# Reshaping an antibody interface against a HEAT repeat protein

The target is a HEAT repeat domain-containing protein from a Poribacteria bacterium, possibly represented here by a single domain. Its binding site is a mostly helical surface where charged side chains, chiefly arginines, lie among nonpolar patches.

Target sequence: MDPEIGSRIRELCDQNTVTRRRAVASLRHFGSTARRAVSALIDAMRDEDEQVRIGAAVALVSIDEGVAQIAMPRLMEGSGSRDAGLRTAAKAALRRLRA

Starting antibody Fv: VH: EVQLVESGGGLIQPGGSLRLSCVVSGFDVDFNAMSWIRQAPGKGLEWVSVITNQGKTKYADSVKGRFTISRDSSQNTLYLQMNSLRAEDTAVYYCARGFKLLDAWGQGTLVTVSS VL: DIQMTQSPSPLSASVGDRVTITCQASQDIRTFLNWYQQKPGKAPKLLIHDAKYLQAGVPSRFSGSGSGTDFTFTISSLQPEDIATYYCQQFRRQKVTFGGGTKVEIK

In silico complex, binder last:
Amino acid sequence: MDPEIGSRIRELCDQNTVTRRRAVASLRHFGSTARRAVSALIDAMRDEDEQVRIGAAVALVSIDEGVAQIAMPRLMEGSGSRDAGLRTAAKAALRRLRA
Amino acid sequence: EVQLVESGGGLIQPGGSLRLSCVVSGFDVDFNAMSWIRQAPGKGLEWVSVITNQGKTKYADSVKGRFTISRDSSQNTLYLQMNSLRAEDTAVYYCARGFKLLDAWGQGTLVTVSS
Amino acid sequence: DIQMTQSPSPLSASVGDRVTITCQASQDIRTFLNWYQQKPGKAPKLLIHDAKYLQAGVPSRFSGSGSGTDFTFTISSLQPEDIATYYCQQFRRQKVTFGGGTKVEIK
Repeated sequence: MDPEIGSRIRELCDQNTVTRRRAVASLRHFGSTARRAVSALIDAMRDEDEQVRIGAAVALVSIDEGVAQIAMPRLMEGSGSRDAGLRTAAKAALRRLRA
Repeated sequence: EVQLVESGGGLIQPGGSLRLSCVVSGFDVDFNAMSWIRQAPGKGLEWVSVITNQGKTKYADSVKGRFTISRDSSQNTLYLQMNSLRAEDTAVYYCARGFKLLDAWGQGTLVTVSS
Repeated sequence: DIQMTQSPSPLSASVGDRVTITCQASQDIRTFLNWYQQKPGKAPKLLIHDAKYLQAGVPSRFSGSGSGTDFTFTISSLQPEDIATYYCQQFRRQKVTFGGGTKVEIK
């Protein structure tokens, strides 16, 4: 496993919100090679920060299609977000799950 | 396949100590939040402790200062060191993967604290 | 701290009955609530996450609904294998709290 993936997984619960946000974005980028992050990302979908919880859901869709349905609540939330980047990412992830 | 297997429960006198173990397979103990949940006989579920992905720990007020959660990545094992045990600590102790969502559970180990 | 109150407890019903369990939070928890099933002598098993979303492999007779402070768990047609205690669990505000449980029995 890429040691960078291990570091990003640990950062998912960091006290600093910006660190958690970067971790979810980075894990999304790794795609299916970050499959070891799946259960940590499931927990991160329950973060108090909107970007973290919606970003975690988007990352799950990129990492493992087999568990992506658990992301549905956060993707639906994201599709109505005031943040245009989150809306776009959530809607794209929803289209992948519906295809 | 995800499995969690607890051990180390037993009968102990008040004031005594026990260490519970939870051997996990199918995932890495270091890359997941891990929780202990307990259930007194005939009672409901009570969250006890969590260790996070970064190794930070949290405890229920009822056990704070007496219980210590830890892990050993080389053995893929979660631990609960229980000191200064009291009768009200009598319960089945479960380990579970997660904190906010507990999506995999062990079968539990019974701790009985009695004179 | 957020308290969770489950009712009824216990509950007795016949095979085929519609069974409804409620869970009430002392504060708004949005949809941040899970449901677990614990069969006699077994560990709890996650059934429903985020108020209404079924885990894979969970029979469609199980459902959940609600938001805010009031949540409902329903078994549309009770089966003998559904004898269990059912727990709600909230995850708002960096704490995890279980309801007191509802024991479902066949009469």

Every structure and binding verdict here comes from computation, not experiment. Heavy- and light-chain residues carry the prefixes H: and L:, target residues carry none, and numbering is sequential along each chain. Each mutant is compared with the parent, the best design so far.

At the outset, the heavy chain reaches Ile9, Cys13, Arg36 and Asp43, the light chain covers Ile70, Pro73 and Arg74, and both meet Arg46.

## 1. H:L101V/L:R30I

With H:L101V/L:R30I, predicted binding suffers severely. In the parent, H:Leu101 of CDR-H3 rests against Arg46, while L:Arg30 of CDR-L1 forms a salt bridge with Glu77 and sits near the like-charged Arg53. The swaps shorten one side chain and remove the other's charge. The mutant cannot be placed reliably on the target, and neither swap can be blamed individually.

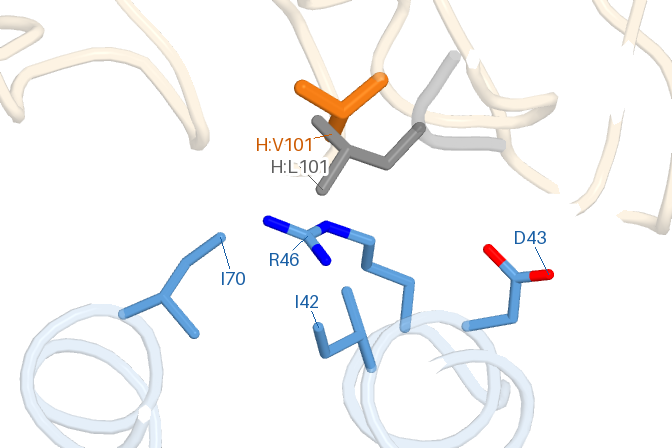
H:L101V near Ile42, Asp43, Arg46 and Ile70, with the old side chain gray, the new one orange and target residues blue. In every panel, a dashed line is a polar contact in that particular model; a bond that most other predictions lack is treated as absent in the text.

## 2. H:D28E

The binder is altered by H:D28E, and its modelled grip stays about as it was. This CDR-H1 aspartate forms a salt bridge with Arg36. Glutamate, one methylene longer, keeps the bridge and also lies against the arginine, while H:Asn53 loses touch with Arg10. Either acid appears to serve, and the parent stands.

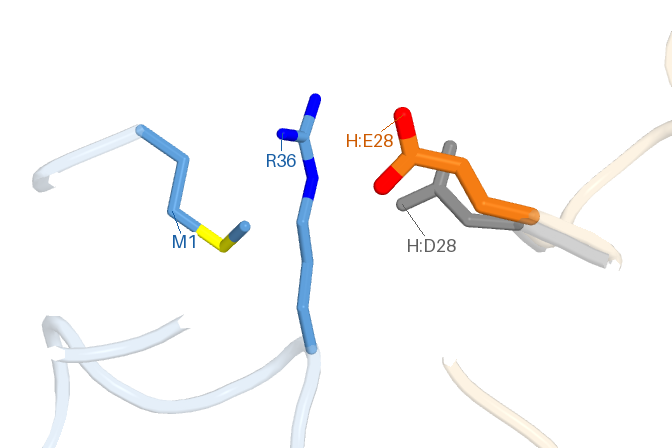
H:D28E beside Met1 and Arg36.

## 3. H:N53P/L:F32Y

For H:N53P/L:F32Y, the computed verdict is stabilizing for binding. In CDR-H2, proline trades the asparagine's hydrogen bond to the Ile9 backbone for packing against that residue, and still touches Arg10 and Cys13. In CDR-L1, where phenylalanine has no steady partner, tyrosine hydrogen-bonds to Arg53. A stiffer loop, the added hydroxyl or both could be responsible. Both swaps are carried forward.

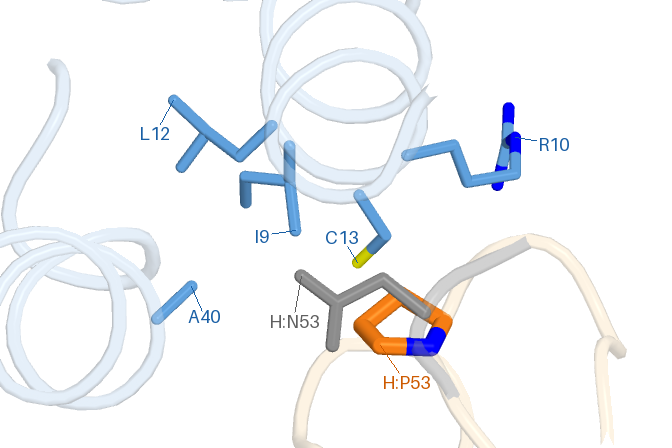
H:N53P among Ile9, Arg10, Leu12, Cys13 and Ala40.

## 4. L:Y32T

L:Y32T is worth a look, because it greatly impairs predicted binding. Threonine retains a hydroxyl but is probably too short to reach Arg53 as tyrosine does, and it lacks the ring. No dependable bound arrangement emerges to check this explanation, and tyrosine stays.

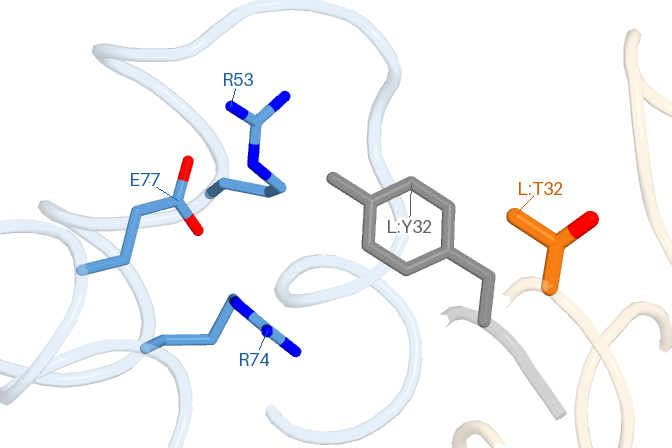
L:Y32T with Arg53, Arg74 and Glu77.

## 5. L:Y32M

In the case of L:Y32M, computed binding suffers heavily. Methionine offers length and flexibility but cannot reproduce tyrosine's hydrogen bond to Arg53, and again the complex is too uncertain to read. Both replacements suggest that this position needs the aromatic ring, perhaps with its hydroxyl. The parent is retained.

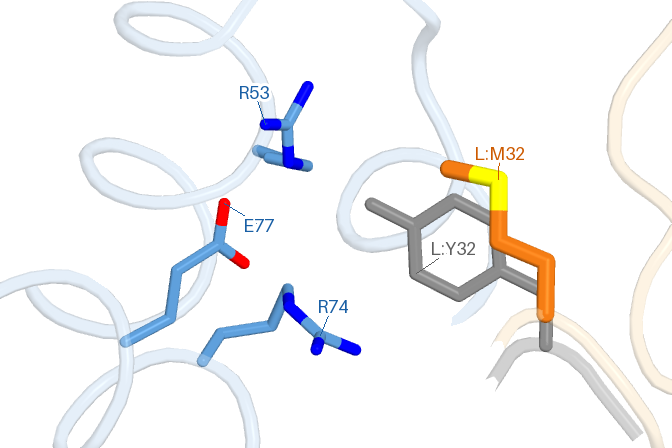
L:Y32M with Arg53, Arg74 and Glu77.

## 6. H:K100W

The swap H:K100W tightens the binder's predicted grip. The CDR-H3 lysine lies against Arg46 and hydrogen-bonds to its backbone. Tryptophan spreads across Ile42, Asp43, Met45 and Arg46, with hydrogen bonds to the backbone of Ile42 and Asp43. Its broad indole probably covers this helical surface better than a slender lysine can.

Elsewhere, H:Asn32 meets Ser39 and the L:Arg93 backbone bonds to Arg46, while H:Gln54 releases Asp14 and H:Leu101 leaves Arg46. This mutant becomes the parent.

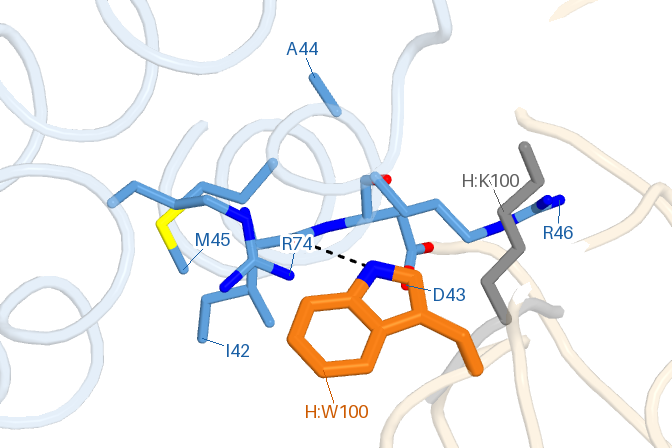
H:K100W with the stretch from Ile42 to Arg46, and Arg74.

## 7. H:D28E/L:Y53F

The change H:D28E/L:Y53F is predicted to be roughly neutral for binding. Glutamate preserves the salt bridge to Arg36. In CDR-L2, phenylalanine keeps tyrosine's contacts with Met72 and Pro73 and extends to Met76, which suggests that the hydroxyl matters little on this nonpolar patch. The pair is not adopted.

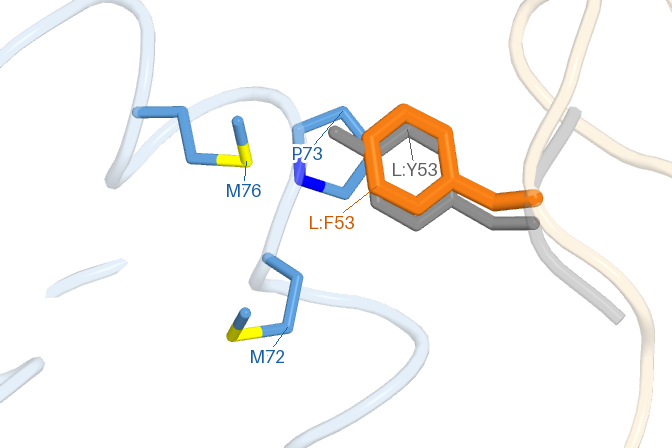
L:Y53F beside Met72, Pro73 and Met76.

## 8. H:D28E

H:D28E merits a look on its own in the current parent, because it hardly moves modelled binding. Glutamate again adds packing against Arg36 to the existing salt bridge. Side-chain length seems unimportant as long as the charges pair, and the parent is unchanged.

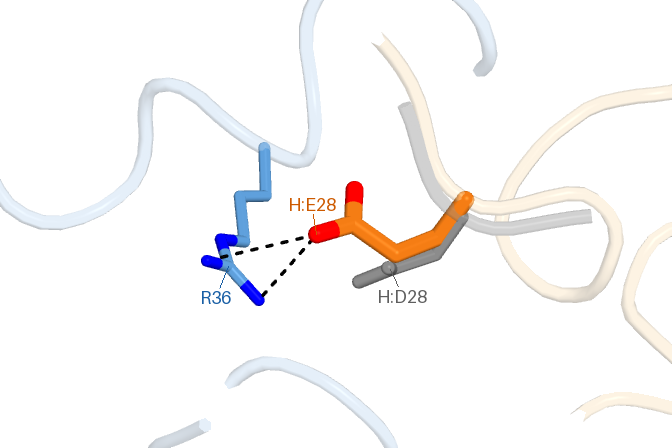
H:D28E beside Arg36.

## 9. L:F91Y

As for L:F91Y, predicted binding suffers greatly. The CDR-L3 ring still rests on Arg46, and tyrosine even adds a hydrogen bond to Arg74, so the contacts do not explain the loss. One possibility is that burying a polar hydroxyl costs more than the bond repays. Phenylalanine stays.

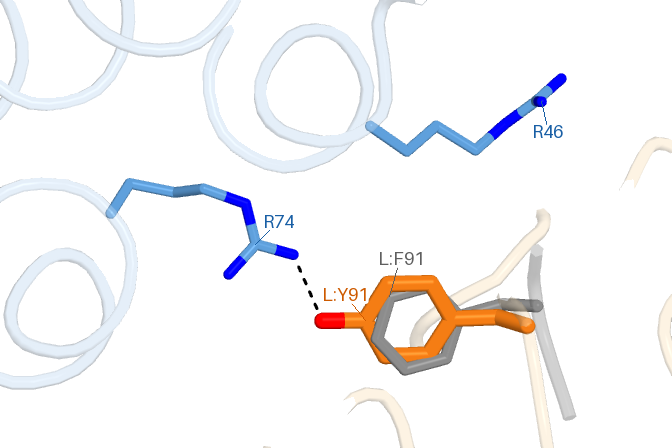
L:F91Y with Arg46 and Arg74.

## 10. H:D28E/L:Q55Y

The binder is altered by H:D28E/L:Q55Y, and its computed grip tightens. L:Gln55 in CDR-L2 only grazes Ile70, whereas tyrosine settles against it, presenting a ring to a nonpolar side chain. H:Glu28 keeps the Arg36 salt bridge with added packing, and L:Arg30 no longer sits close to Arg53. Since H:D28E alone is neutral in this same parent, the tyrosine probably supplies the gain. Both swaps enter the new parent.

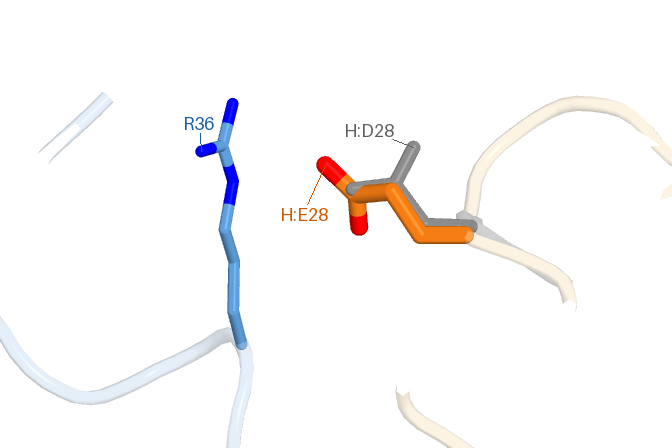
H:D28E next to Arg36.

## 11. H:W100N/L:R92E

For H:W100N/L:R92E, the modelled verdict is destabilizing for binding. Asparagine touches only Arg46, giving up tryptophan's wider coverage and its hydrogen bonds to the target backbone. In CDR-L3, the backbone of L:Arg92 bonds to Arg46 in the parent, but glutamate makes no lasting contact, and the neighboring bond from L:Arg93 disappears too. An acid near an arginine-rich surface does not necessarily find a partner. Either swap could account for the decline, and neither is kept.

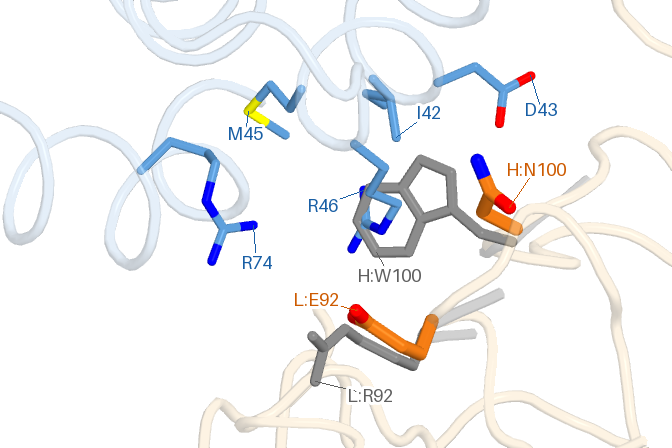
H:W100N/L:R92E with Ile42, Asp43, Met45, Arg46 and Arg74.

## 12. H:T52S/L:F91R

H:T52S/L:F91R deserves attention, because it sharply impairs expected binding. Serine, lacking threonine's methyl group, loses the CDR-H2 contact with Cys13. L:Arg91 keeps the backbone hydrogen bond to Arg46 but not phenylalanine's packing, and it brings a positive charge toward that arginine. L:Asp50 gains a salt bridge to Arg46, while L:Arg93 loses its bond there. The effects cannot be separated, although mutant 9 also points to L:Phe91 as sensitive. The parent stands.

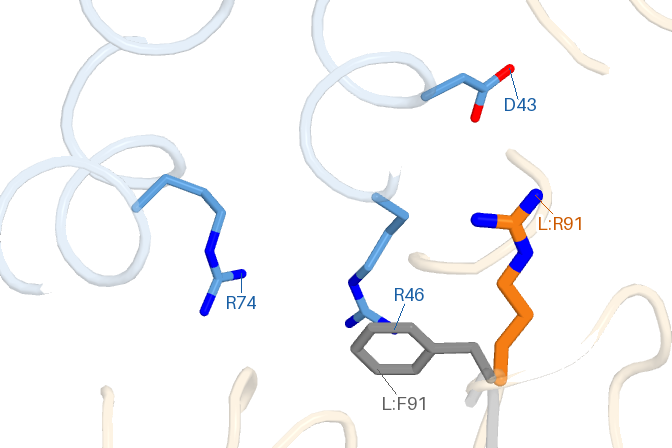
L:F91R with Asp43, Arg46 and Arg74.

## 13. L:Y53V

With L:Y53V, predicted binding suffers. Tyrosine spans Met72 and Pro73, but the smaller valine reaches only Pro73. Given that phenylalanine is tolerated in mutant 7, this patch seems to need the reach of a ring as well as nonpolar character. Tyrosine is retained.

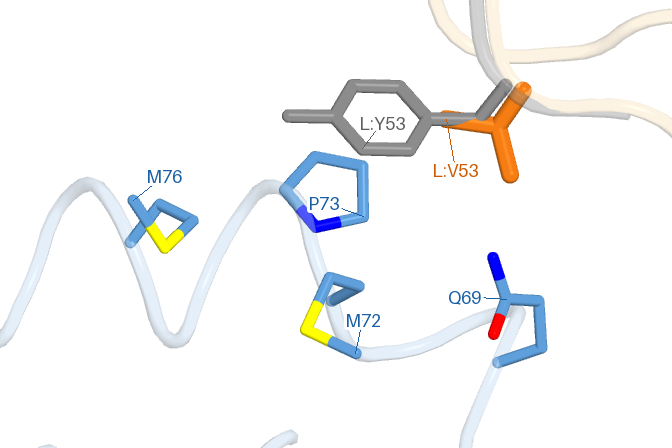
L:Y53V near Gln69, Met72, Pro73 and Met76.

## 14. H:F31Q

The swap H:F31Q loosens the binder's modelled grip. The CDR-H1 phenylalanine nestles among Met1, Gly6, Ile9 and Arg36, while glutamine merely brushes Arg36 and Ser39. A glycine in a helix leaves room that a flat, nonpolar ring can fill, and a flexible amide is probably a poor substitute. The swap is discarded.

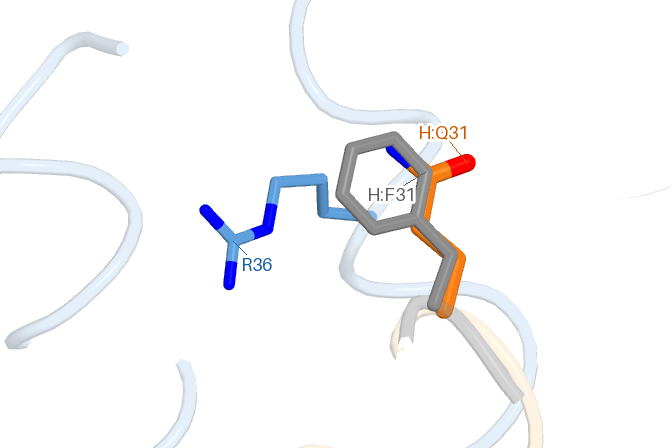
H:F31Q near Arg36, with the old binder laid onto the new pose.

## 15. H:F99S

The change H:F99S is computed to stabilize binding. This CDR-H3 phenylalanine engages Asp43 only through its own backbone. Serine keeps that bond and adds hydrogen bonds to Asp43 and Arg46, so a small hydroxyl appears to suit this charged spot better than an idle ring. The L:Gln94 backbone also bonds to Arg46, while H:Thr52 leaves Cys13. Serine is carried forward.

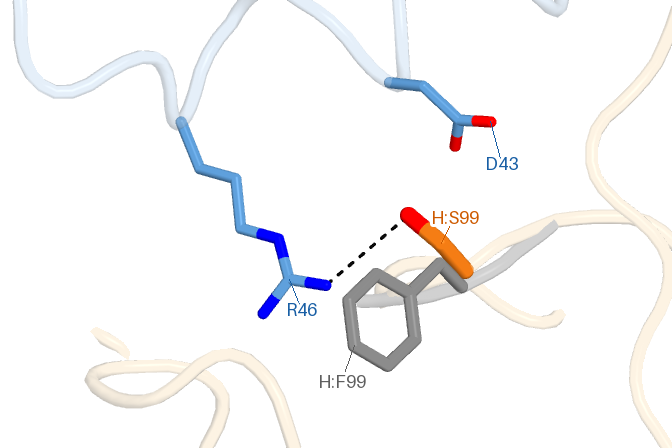
H:F99S beside Asp43 and Arg46.

## 16. H:A33Y/L:T31K

H:A33Y/L:T31K is worth examining, because it leaves predicted binding about level. H:Ala33 in CDR-H1 scarcely reaches Asp43, whereas tyrosine lies against both Asp43 and Cys13. H:Pro53 and H:Gln54 also pick up contacts with Arg10. In CDR-L1, neither threonine nor lysine holds a steady contact. Why the added contacts bring no gain is unclear, and the parent stays.

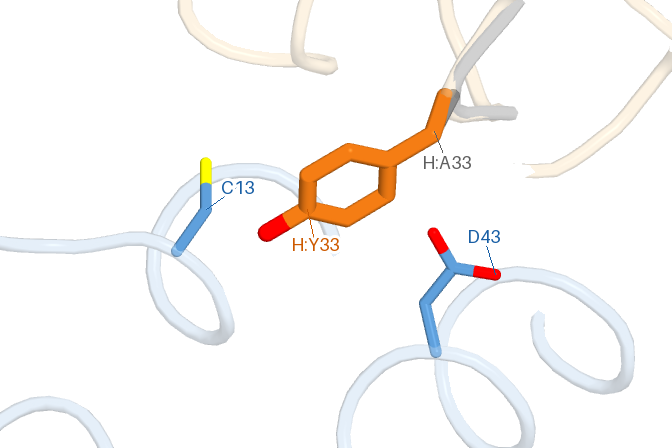
H:A33Y with Cys13 and Asp43.

## 17. H:G98Q

In the case of H:G98Q, computed binding suffers severely. Glycine and glutamine alike only skim Asp43, so the cause may be indirect. H:Phe31 loses Gly6 and H:Pro53 loses Ile9 and Cys13, although H:Gln54 bonds to the Ile9 backbone and H:Ser99 meets Ile42. Adding a side chain may reshape CDR-H3 and shift the neighboring loops. Glycine is retained.

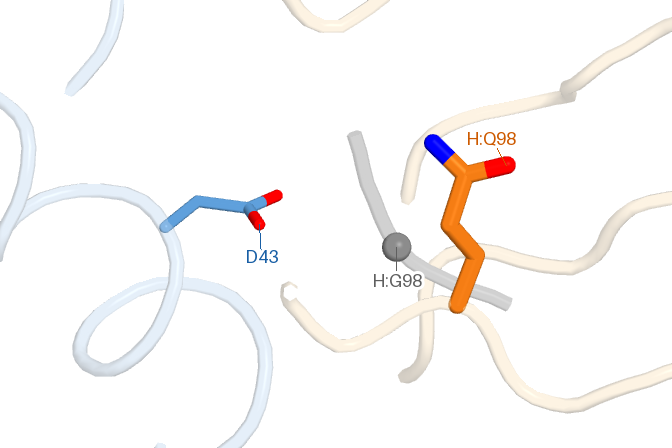
H:G98Q near Asp43.

## The resulting design

Mutant 15 is the best overall. It carries H:D28E/H:N53P/H:F99S/H:K100W and L:F32Y/L:Q55Y, has a confidently modelled interface, and is predicted to bind far better than the starting Fv.

Final sequence: VH: EVQLVESGGGLIQPGGSLRLSCVVSGFEVDFNAMSWIRQAPGKGLEWVSVITPQGKTKYADSVKGRFTISRDSSQNTLYLQMNSLRAEDTAVYYCARGSWLLDAWGQGTLVTVSS VL: DIQMTQSPSPLSASVGDRVTITCQASQDIRTYLNWYQQKPGKAPKLLIHDAKYLYAGVPSRFSGSGSGTDFTFTISSLQPEDIATYYCQQFRRQKVTFGGGTKVEIK

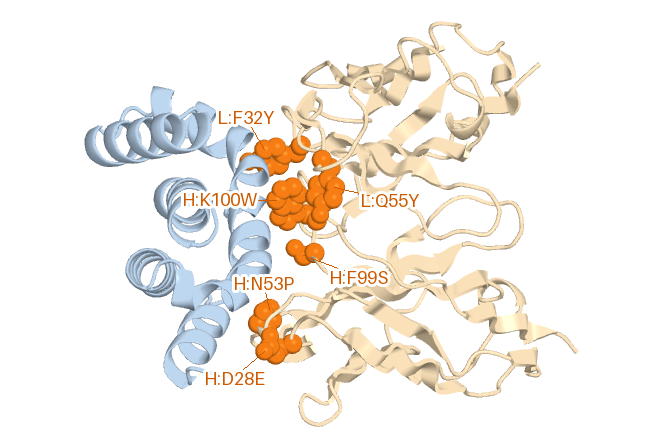
The final complex, with the target pale blue, the binder pale orange and the side chains that differ from the start as orange spheres.

## What this target wants from a binder

At the center, from Ile42 to Arg46, the predictions favor broad packing alongside well-placed hydrogen bonds. H:Trp100 supplies the large ring, H:Ser99 the small polar side chain and L:Phe91 a nonpolar face against Arg46, which the CDR-L3 backbone also holds.

On the flanks, they favor rings on nonpolar patches: H:Phe31 by Gly6 and Ile9, L:Tyr55 on Ile70, and an aromatic such as L:Tyr53 over Met72 and Pro73. H:Pro53 and L:Tyr32 are favored as a pair, the proline resting on Ile9 and Cys13 and the tyrosine ending up against Arg74. Arg36 is served about equally by H:Asp28 or H:Glu28.

The predictions argue against removing the rings of H:Phe31, L:Tyr32 or L:Tyr53, adding a hydroxyl to L:Phe91, or putting a long side chain in place of H:Gly98. They do not reward extra contacts automatically, so each new one has to be weighed against what it may bury or displace.